User: The target is a RusA family crossover junction endodeoxyribonuclease from Erysipelotrichaceae: MITHHLKFTVKGEPVGKGRPRFVRATGRTYTPEKTVSYENLIAVTFEQNFPDFVPWDCPVEVYMTAYFSIPKSFSKKKHQMAVDELICPTKKPDTDNLAKCKDALNGIAWRDDALVVSEHVRKLYSETPRLEIEIYKWEAGE

The starting design is a 77-residue minibinder: MSKEEKLKAIQAFIDIAKQNPSNEKIEELVRFLDEAFKDTENKLIKKIIENLKRFAGVDLTIVIGFFHLLKEELERE

Computed backbone of the complex, before any changes:
């Protein structure tokens, strides 16, 4: 059952993982620089919070909450509703692209992505844009 | 530069970056930090500077994230 909990915050507007692009001229795929840079930000933030961490080699659950900046075009009322989490972002990036950002932690928080047995992702507004990540370790029952 | 001078510079750079400056301006700020931390023995600061140098022109929001991370790491020293 769940016995350990890691929590850390990546500051800044959340970025959804861009899809790898196939370059027909070379026959290769590549990951856009924005995606690589955001994955590096996630990885270095984890390393700062958990120095010398040995990747978990057990099932894990991952919870990601993406807090987006509140559009300046919102009325005073709509702005307050966003602060109160009564309305949520419905524009890109999509939750599936946000969930893929956990790939930054492959080999860092867990040994292999197959170990992630459950993931939860949601989008919210905040006056402090950020990505909050929580990781729960599953230990074998007796 | 003293720790306090570095912290003030990083905060000023965060404030500048939030005003959506040119890529050339961001690269200038990153070069300043590269020089200011050139003798650091902190492996994490080295990684942060390396990422800033590589990605300065890619995405401003991510650059601001690395500025915050640099500030926090320096505060912990």
């Amino acid at each position: 059952m769940i016995t350990h909990h890691l929590k850390f915050t990546v500051k800044g507007e959340p970025v959804g993982k861009g899809r790898p692009r196939f370059v027909r001229a070379t026959g290769r795929t590549y990951t856009p620089e924005k995606t690589v840079s955001y994955e590096n930000l996630i990885a270095v933030t984890f390393e700062q919070n958990f120095p010398d961490f040995v990747p978990w080699d057990c099932p894990v659950e991952v919870y990601m909450t993406a807090y987006f900046s509140i559009p300046k075009s919102f009325s005073k009322k709509k702005h307050q509703m966003a602060v109160d989490e009564l309305i949520c972002p419905t524009k890109k990036p999509d939750t599936d692209n946000l969930a893929k950002c956990k790939d930054a932690l492959n080999g860092i928080a867990w040994r292999d992505d197959a170990l992630v047995v459950s993931e939860h992702v949601r989008k919210l507004y905040s006056e402090t844009p950020r990505l909050e990540i929580e990781i729960y370790k599953w230990e074998a029952g007796e | 530069m003293s720790k306090e001078e570095k912290l003030k510079a990083i905060q000023a750079f965060i404030d500048i970056a939030k005003q959506n400056p040119s890529n050339e301006k961001i690269e200038e700020l990153v070069r300043f930090l590269d020089e200011a931390f050139k003798d650091t023995e902190n492996k994490l600061i080295k990684k942060i500077i390396e990422n800033l140098k590589r990605f300065a022109g890619v995405d401003l929001t991510i650059v601001i994230g690395f500025f915050h991370l640099l500030k926090e790491e320096l505060e912990r020293e």

Where do they meet?

Model: The binder's third and fourth helices and their connecting loop lie against the target's helical stretch from E33 to Q48, and reach target K11 to V15. All structures and binding effects here are calculated, and none is measured. Each mutant is built on and compared with the best design so far, the incumbent.

User: What does L to Y at position 44 of the binder do?

Model: It is predicted to impair binding severely. L44, in the third helix, rests against target V44, E47 and Q48. The mutant has no reliable placement, so its contacts are unknown, but tyrosine may be too bulky here.

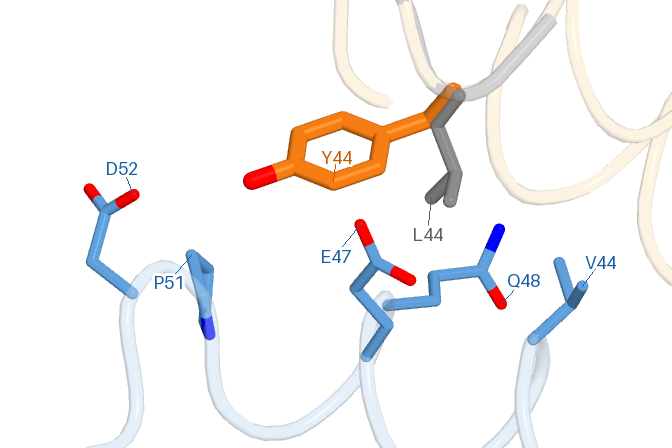
L to Y at position 44, overlaid on the incumbent's pose near target V44, E47 and Q48, with the old side chain gray, the new orange and the target blue. Dashes in these pictures mark polar contacts in a single prediction; a bond that most other predictions lack is treated as absent in the text.

User: And I to L at position 62?

Model: The mutant is far inferior by the score. I62, in the fourth helix, nestles among target V15, K34, S37 and Y38. Leucine is the same size but branches farther from the backbone, and its docking is uncertain, suggesting that shape matters here.

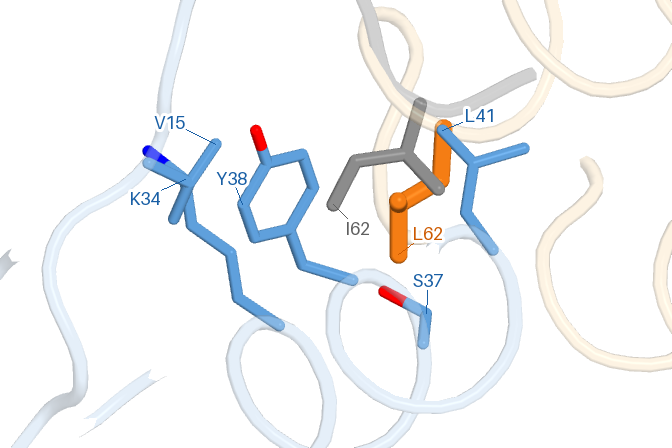
I to L at position 62, overlaid on the incumbent's pose near target V15, K34, S37 and Y38.

User: What about F to I at position 55 with E to H at position 73?

Model: The score is essentially level, so the incumbent stays. In the third helix, isoleucine keeps phenylalanine's contact with target S37 but loses V36. In the fourth, histidine retains glutamate's hydrogen bond to target Q48, adding packing and a backbone hydrogen bond. Binder R54 gains contact with target E33, while binder L69 loses its backbone bond to Q48. Gains and losses may cancel.

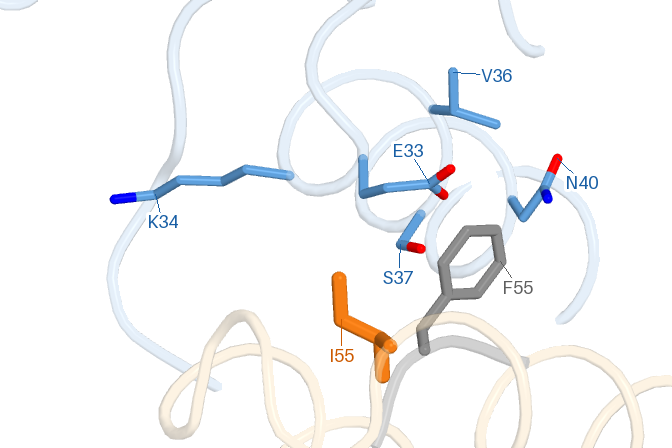
F to I at position 55, with target V36 and S37.

User: D to Y at position 59 with R to L at position 76?

Model: Together they are predicted to impair binding greatly, and no dependable pose emerges. D59, in the loop, forms a salt bridge with target K34, and R76, in the fourth helix, hydrogen-bonds to the backbone of target Q48. Neither replacement side chain can do the same, so either could be responsible.

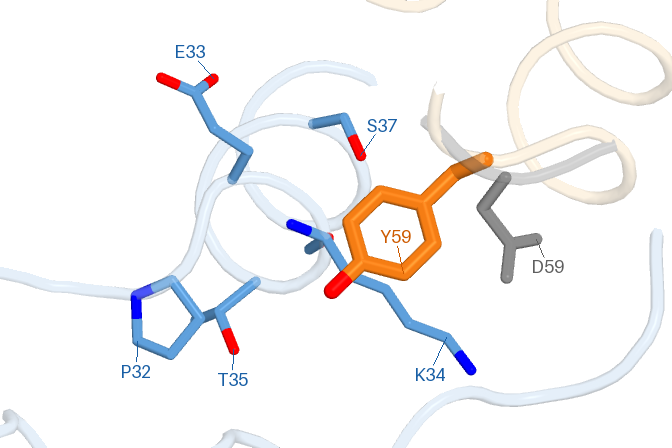
D to Y at position 59, overlaid on the incumbent's pose near target E33 and K34.

User: How does L to A at position 44 fare?

Model: By the score it is much inferior, with no trustworthy pose. Alanine is probably too short to cover target V44, E47 and Q48. Taken with tyrosine, this suggests a need for a medium-sized hydrophobic side chain.

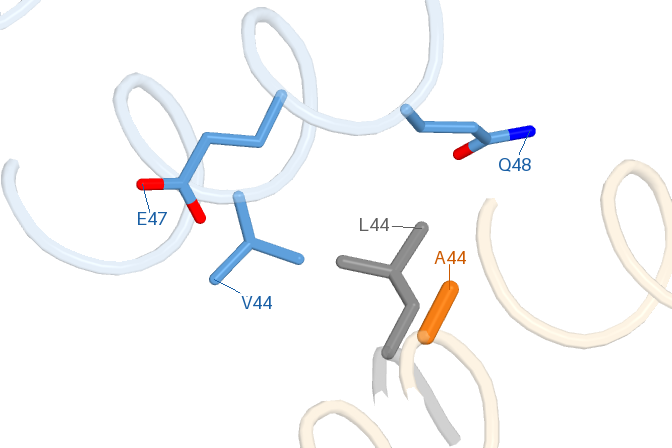
L to A at position 44, with target V44, E47 and Q48.

User: I to N at position 48?

Model: This is predicted to impair binding sharply. Binder I48, in the third helix, only grazes target V44, so lost contact hardly explains why the docking becomes uncertain. Polar asparagine might disturb the binder's own packing.

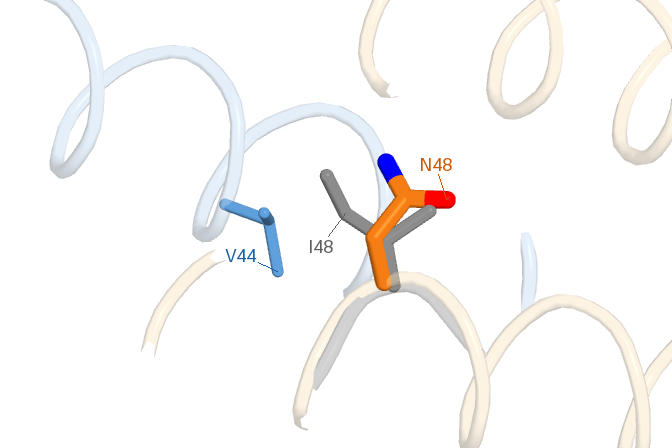
I to N at position 48, overlaid on the incumbent's pose near target V44.

User: F to V at position 66?

Model: The mutant is inferior by a wide margin in the score. F66, in the fourth helix, lies against target N40 and L41. Valine yields no convincing pose, perhaps because it cannot fill the ring's space.

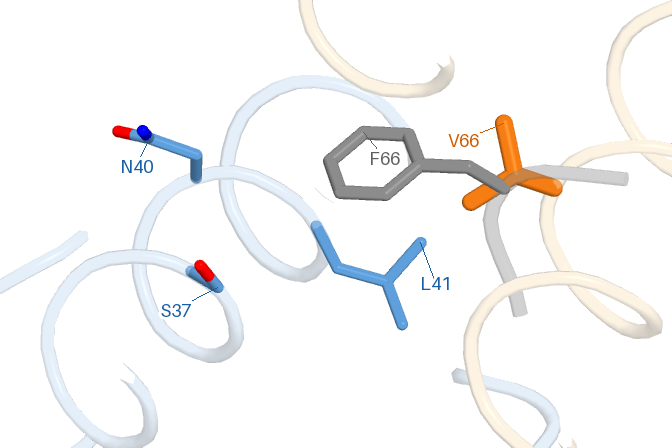
F to V at position 66, with target N40 and L41.

User: What happens with R to F at position 76?

Model: It is predicted to impair binding heavily, leaving the pose unresolved. Phenylalanine cannot donate arginine's hydrogen bond to the backbone of target Q48. This lone substitution points to R76 mattering in its own right.

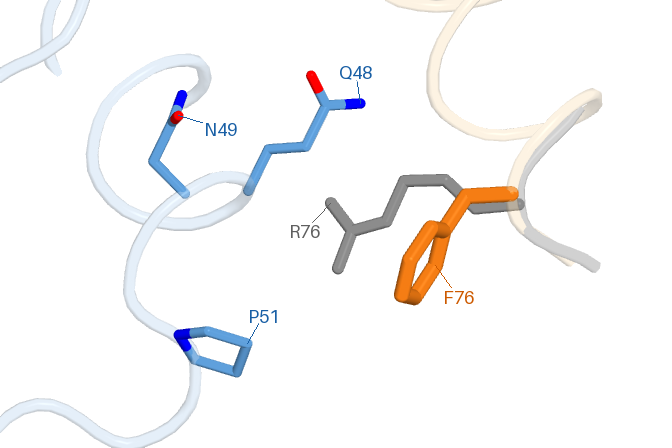
R to F at position 76, overlaid on the incumbent's pose near target Q48, N49 and P51.

User: F to L at position 55 with R to T at position 76?

Model: The pair is far inferior by the score and has no reliable placement. Leucine replaces the ring against target V36 and S37, and threonine is probably too short to reach target Q48. Losing arginine could suffice, but the effects are not separated.

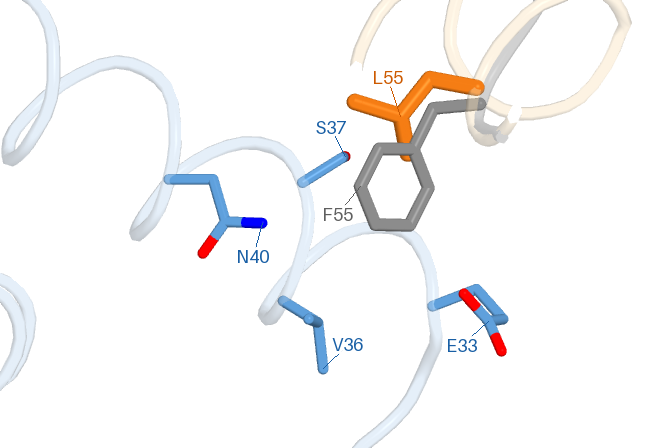
F to L at position 55, overlaid on the incumbent's pose near target V36 and S37.

User: E to W at position 72?

Model: Tryptophan is predicted to impair binding strongly. E72, in the fourth helix, forms a salt bridge with target K11, whereas the new ring leans on target Q48. That packing apparently cannot replace the charge pair.

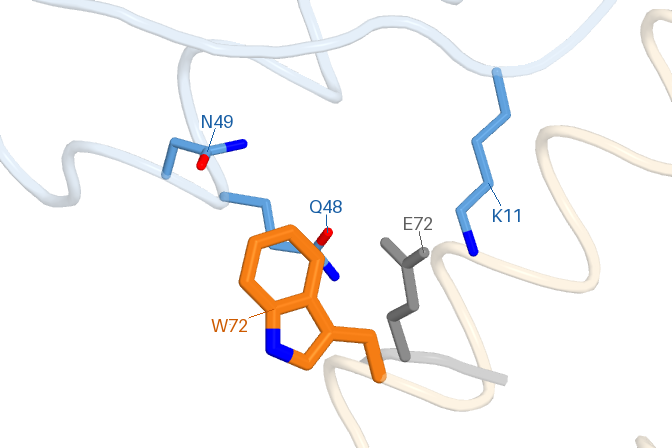
E to W at position 72, with target K11 and Q48.

User: T to S at position 61?

Model: Serine is predicted to improve binding, and this mutant becomes the incumbent. T61, early in the fourth helix, sits against target G12 and E13, while serine hydrogen-bonds to the backbone of E13. Dropping the methyl group may let the hydroxyl approach that loop more favorably.

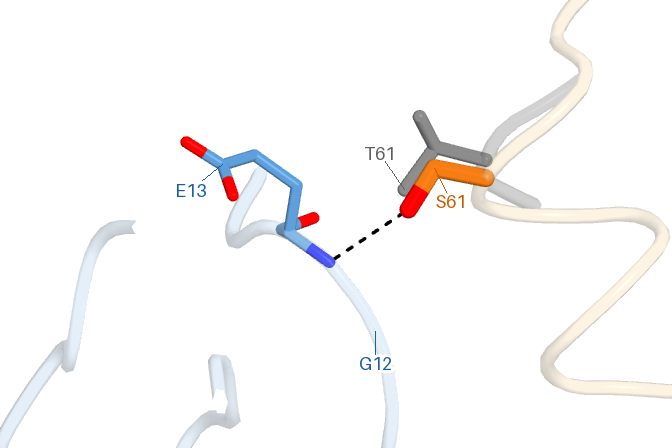
T to S at position 61, with target G12 and E13.

User: S to N at position 61 with E to R at position 72?

Model: This mutant is greatly inferior by the score, and its pose is uncertain. Asparagine may not reproduce serine's bond to target E13, and arginine puts a positive charge where glutamate pairs with target K11. Either could account for the loss.

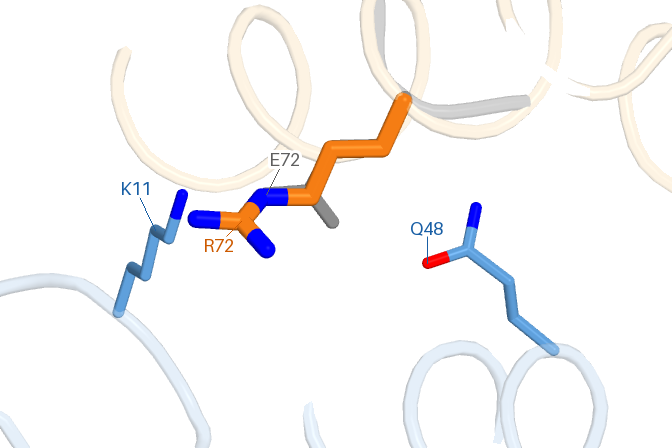
E to R at position 72, overlaid on the incumbent's pose near target K11 and Q48.

User: I to V at position 48?

Model: Predicted binding is about unchanged, and I48 stays. Valine, like isoleucine, just brushes target V44. Set beside asparagine, it suggests that hydrophobic character matters more here than exact size.

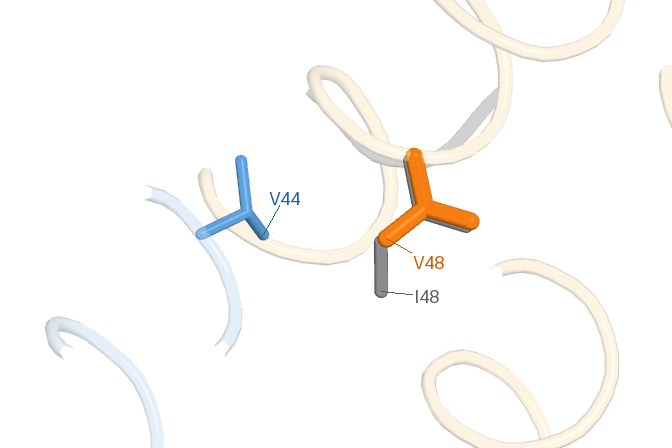
I to V at position 48, with target V44.

User: H to S at position 68 with L to V at position 74?

Model: The pair is superior by the score, and both substitutions join S61 in the incumbent. Both lie in the fourth helix. Histidine presses against target K11, which serine scarcely reaches, and neither leucine nor valine makes lasting target contact. The contacts do not explain the gain, and neither substitution can be credited alone.

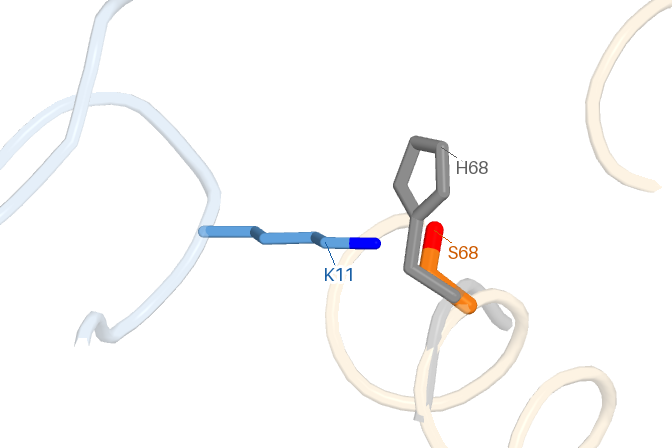
H to S at position 68, with target K11.

User: L to M at position 69?

Model: It is predicted to impair binding substantially. Like leucine at this fourth-helix position, methionine touches target L41, V44 and T45 and keeps a backbone hydrogen bond to Q48. The contacts therefore give no explanation, though the flexible, unbranched chain may fit less snugly.

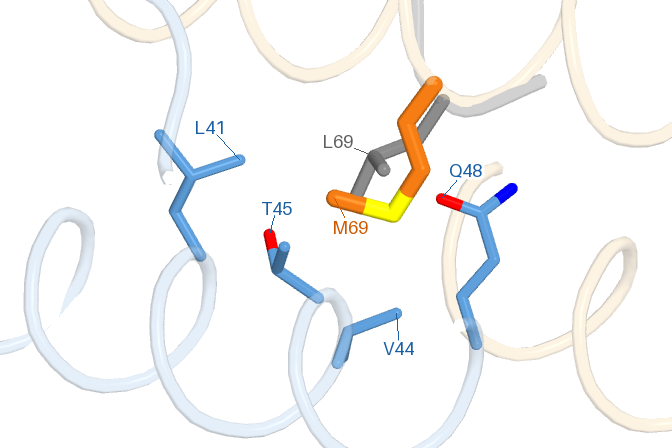
L to M at position 69, with target L41, V44, T45 and Q48.

User: A to V at position 9 with K to V at position 25?

Model: The score hardly moves, and neither is kept. These positions, in the first and second helices, have no persistent target contact before or after.

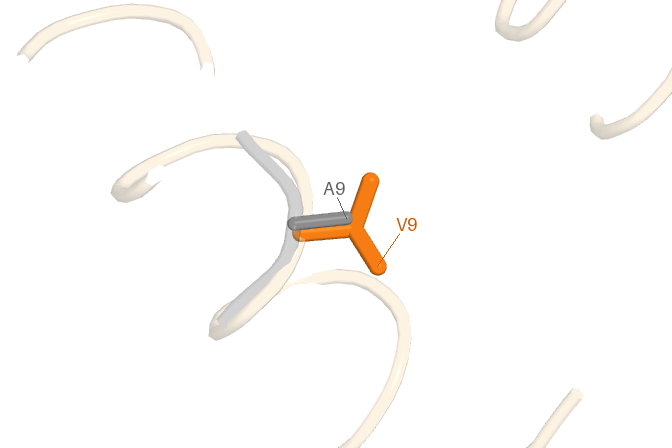
A to V at position 9, with no target residue near enough to draw.

User: Which design is best overall?

Model: The incumbent with T to S at position 61, H to S at position 68 and L to V at position 74. It is far superior to the start by the score, with a confidently predicted interface.

Its sequence is: MSKEEKLKAIQAFIDIAKQNPSNEKIEELVRFLDEAFKDTENKLIKKIIENLKRFAGVDLSIVIGFFSLLKEEVERE

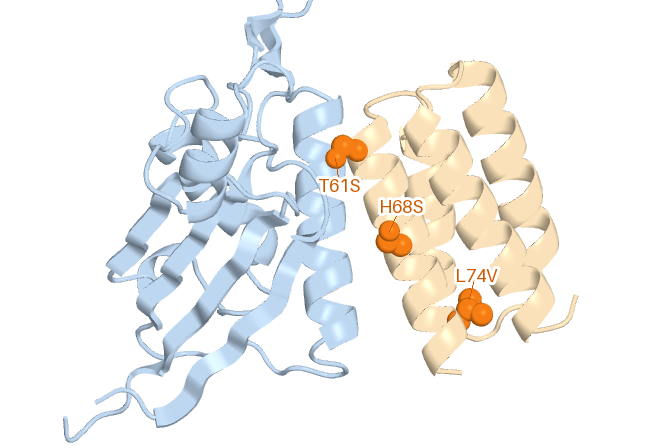
The final complex, with the target pale blue, the binder pale orange and side chains differing from the start as orange spheres.

User: What does this target want from a binder?

Model: The predictions favor closely fitted hydrophobic side chains along the target's helical stretch: leucine at binder positions 44 and 69 around target V44, isoleucine at 62 by V15 and Y38, and phenylalanine at 66 on N40 and L41. Position 48 accepts isoleucine or valine.

Around these, they favor serine at 61 for the target's E13 backbone, glutamate at 72 for K11, and arginine at 76 for the Q48 backbone. S68 and V74 are supported only as a pair. The salt bridges from binder D59 to target K34 and binder K47 to target E47 persist, as does the hydrogen bond from binder N51 to target N40, but none is tested alone. Positions 55 and 73 tolerate isoleucine and histidine together.

The predictions argue against resizing or reshaping the central hydrophobic residues, even conservatively, putting asparagine at 48, or trading the charged side chains at 72 and 76 for aromatic rings.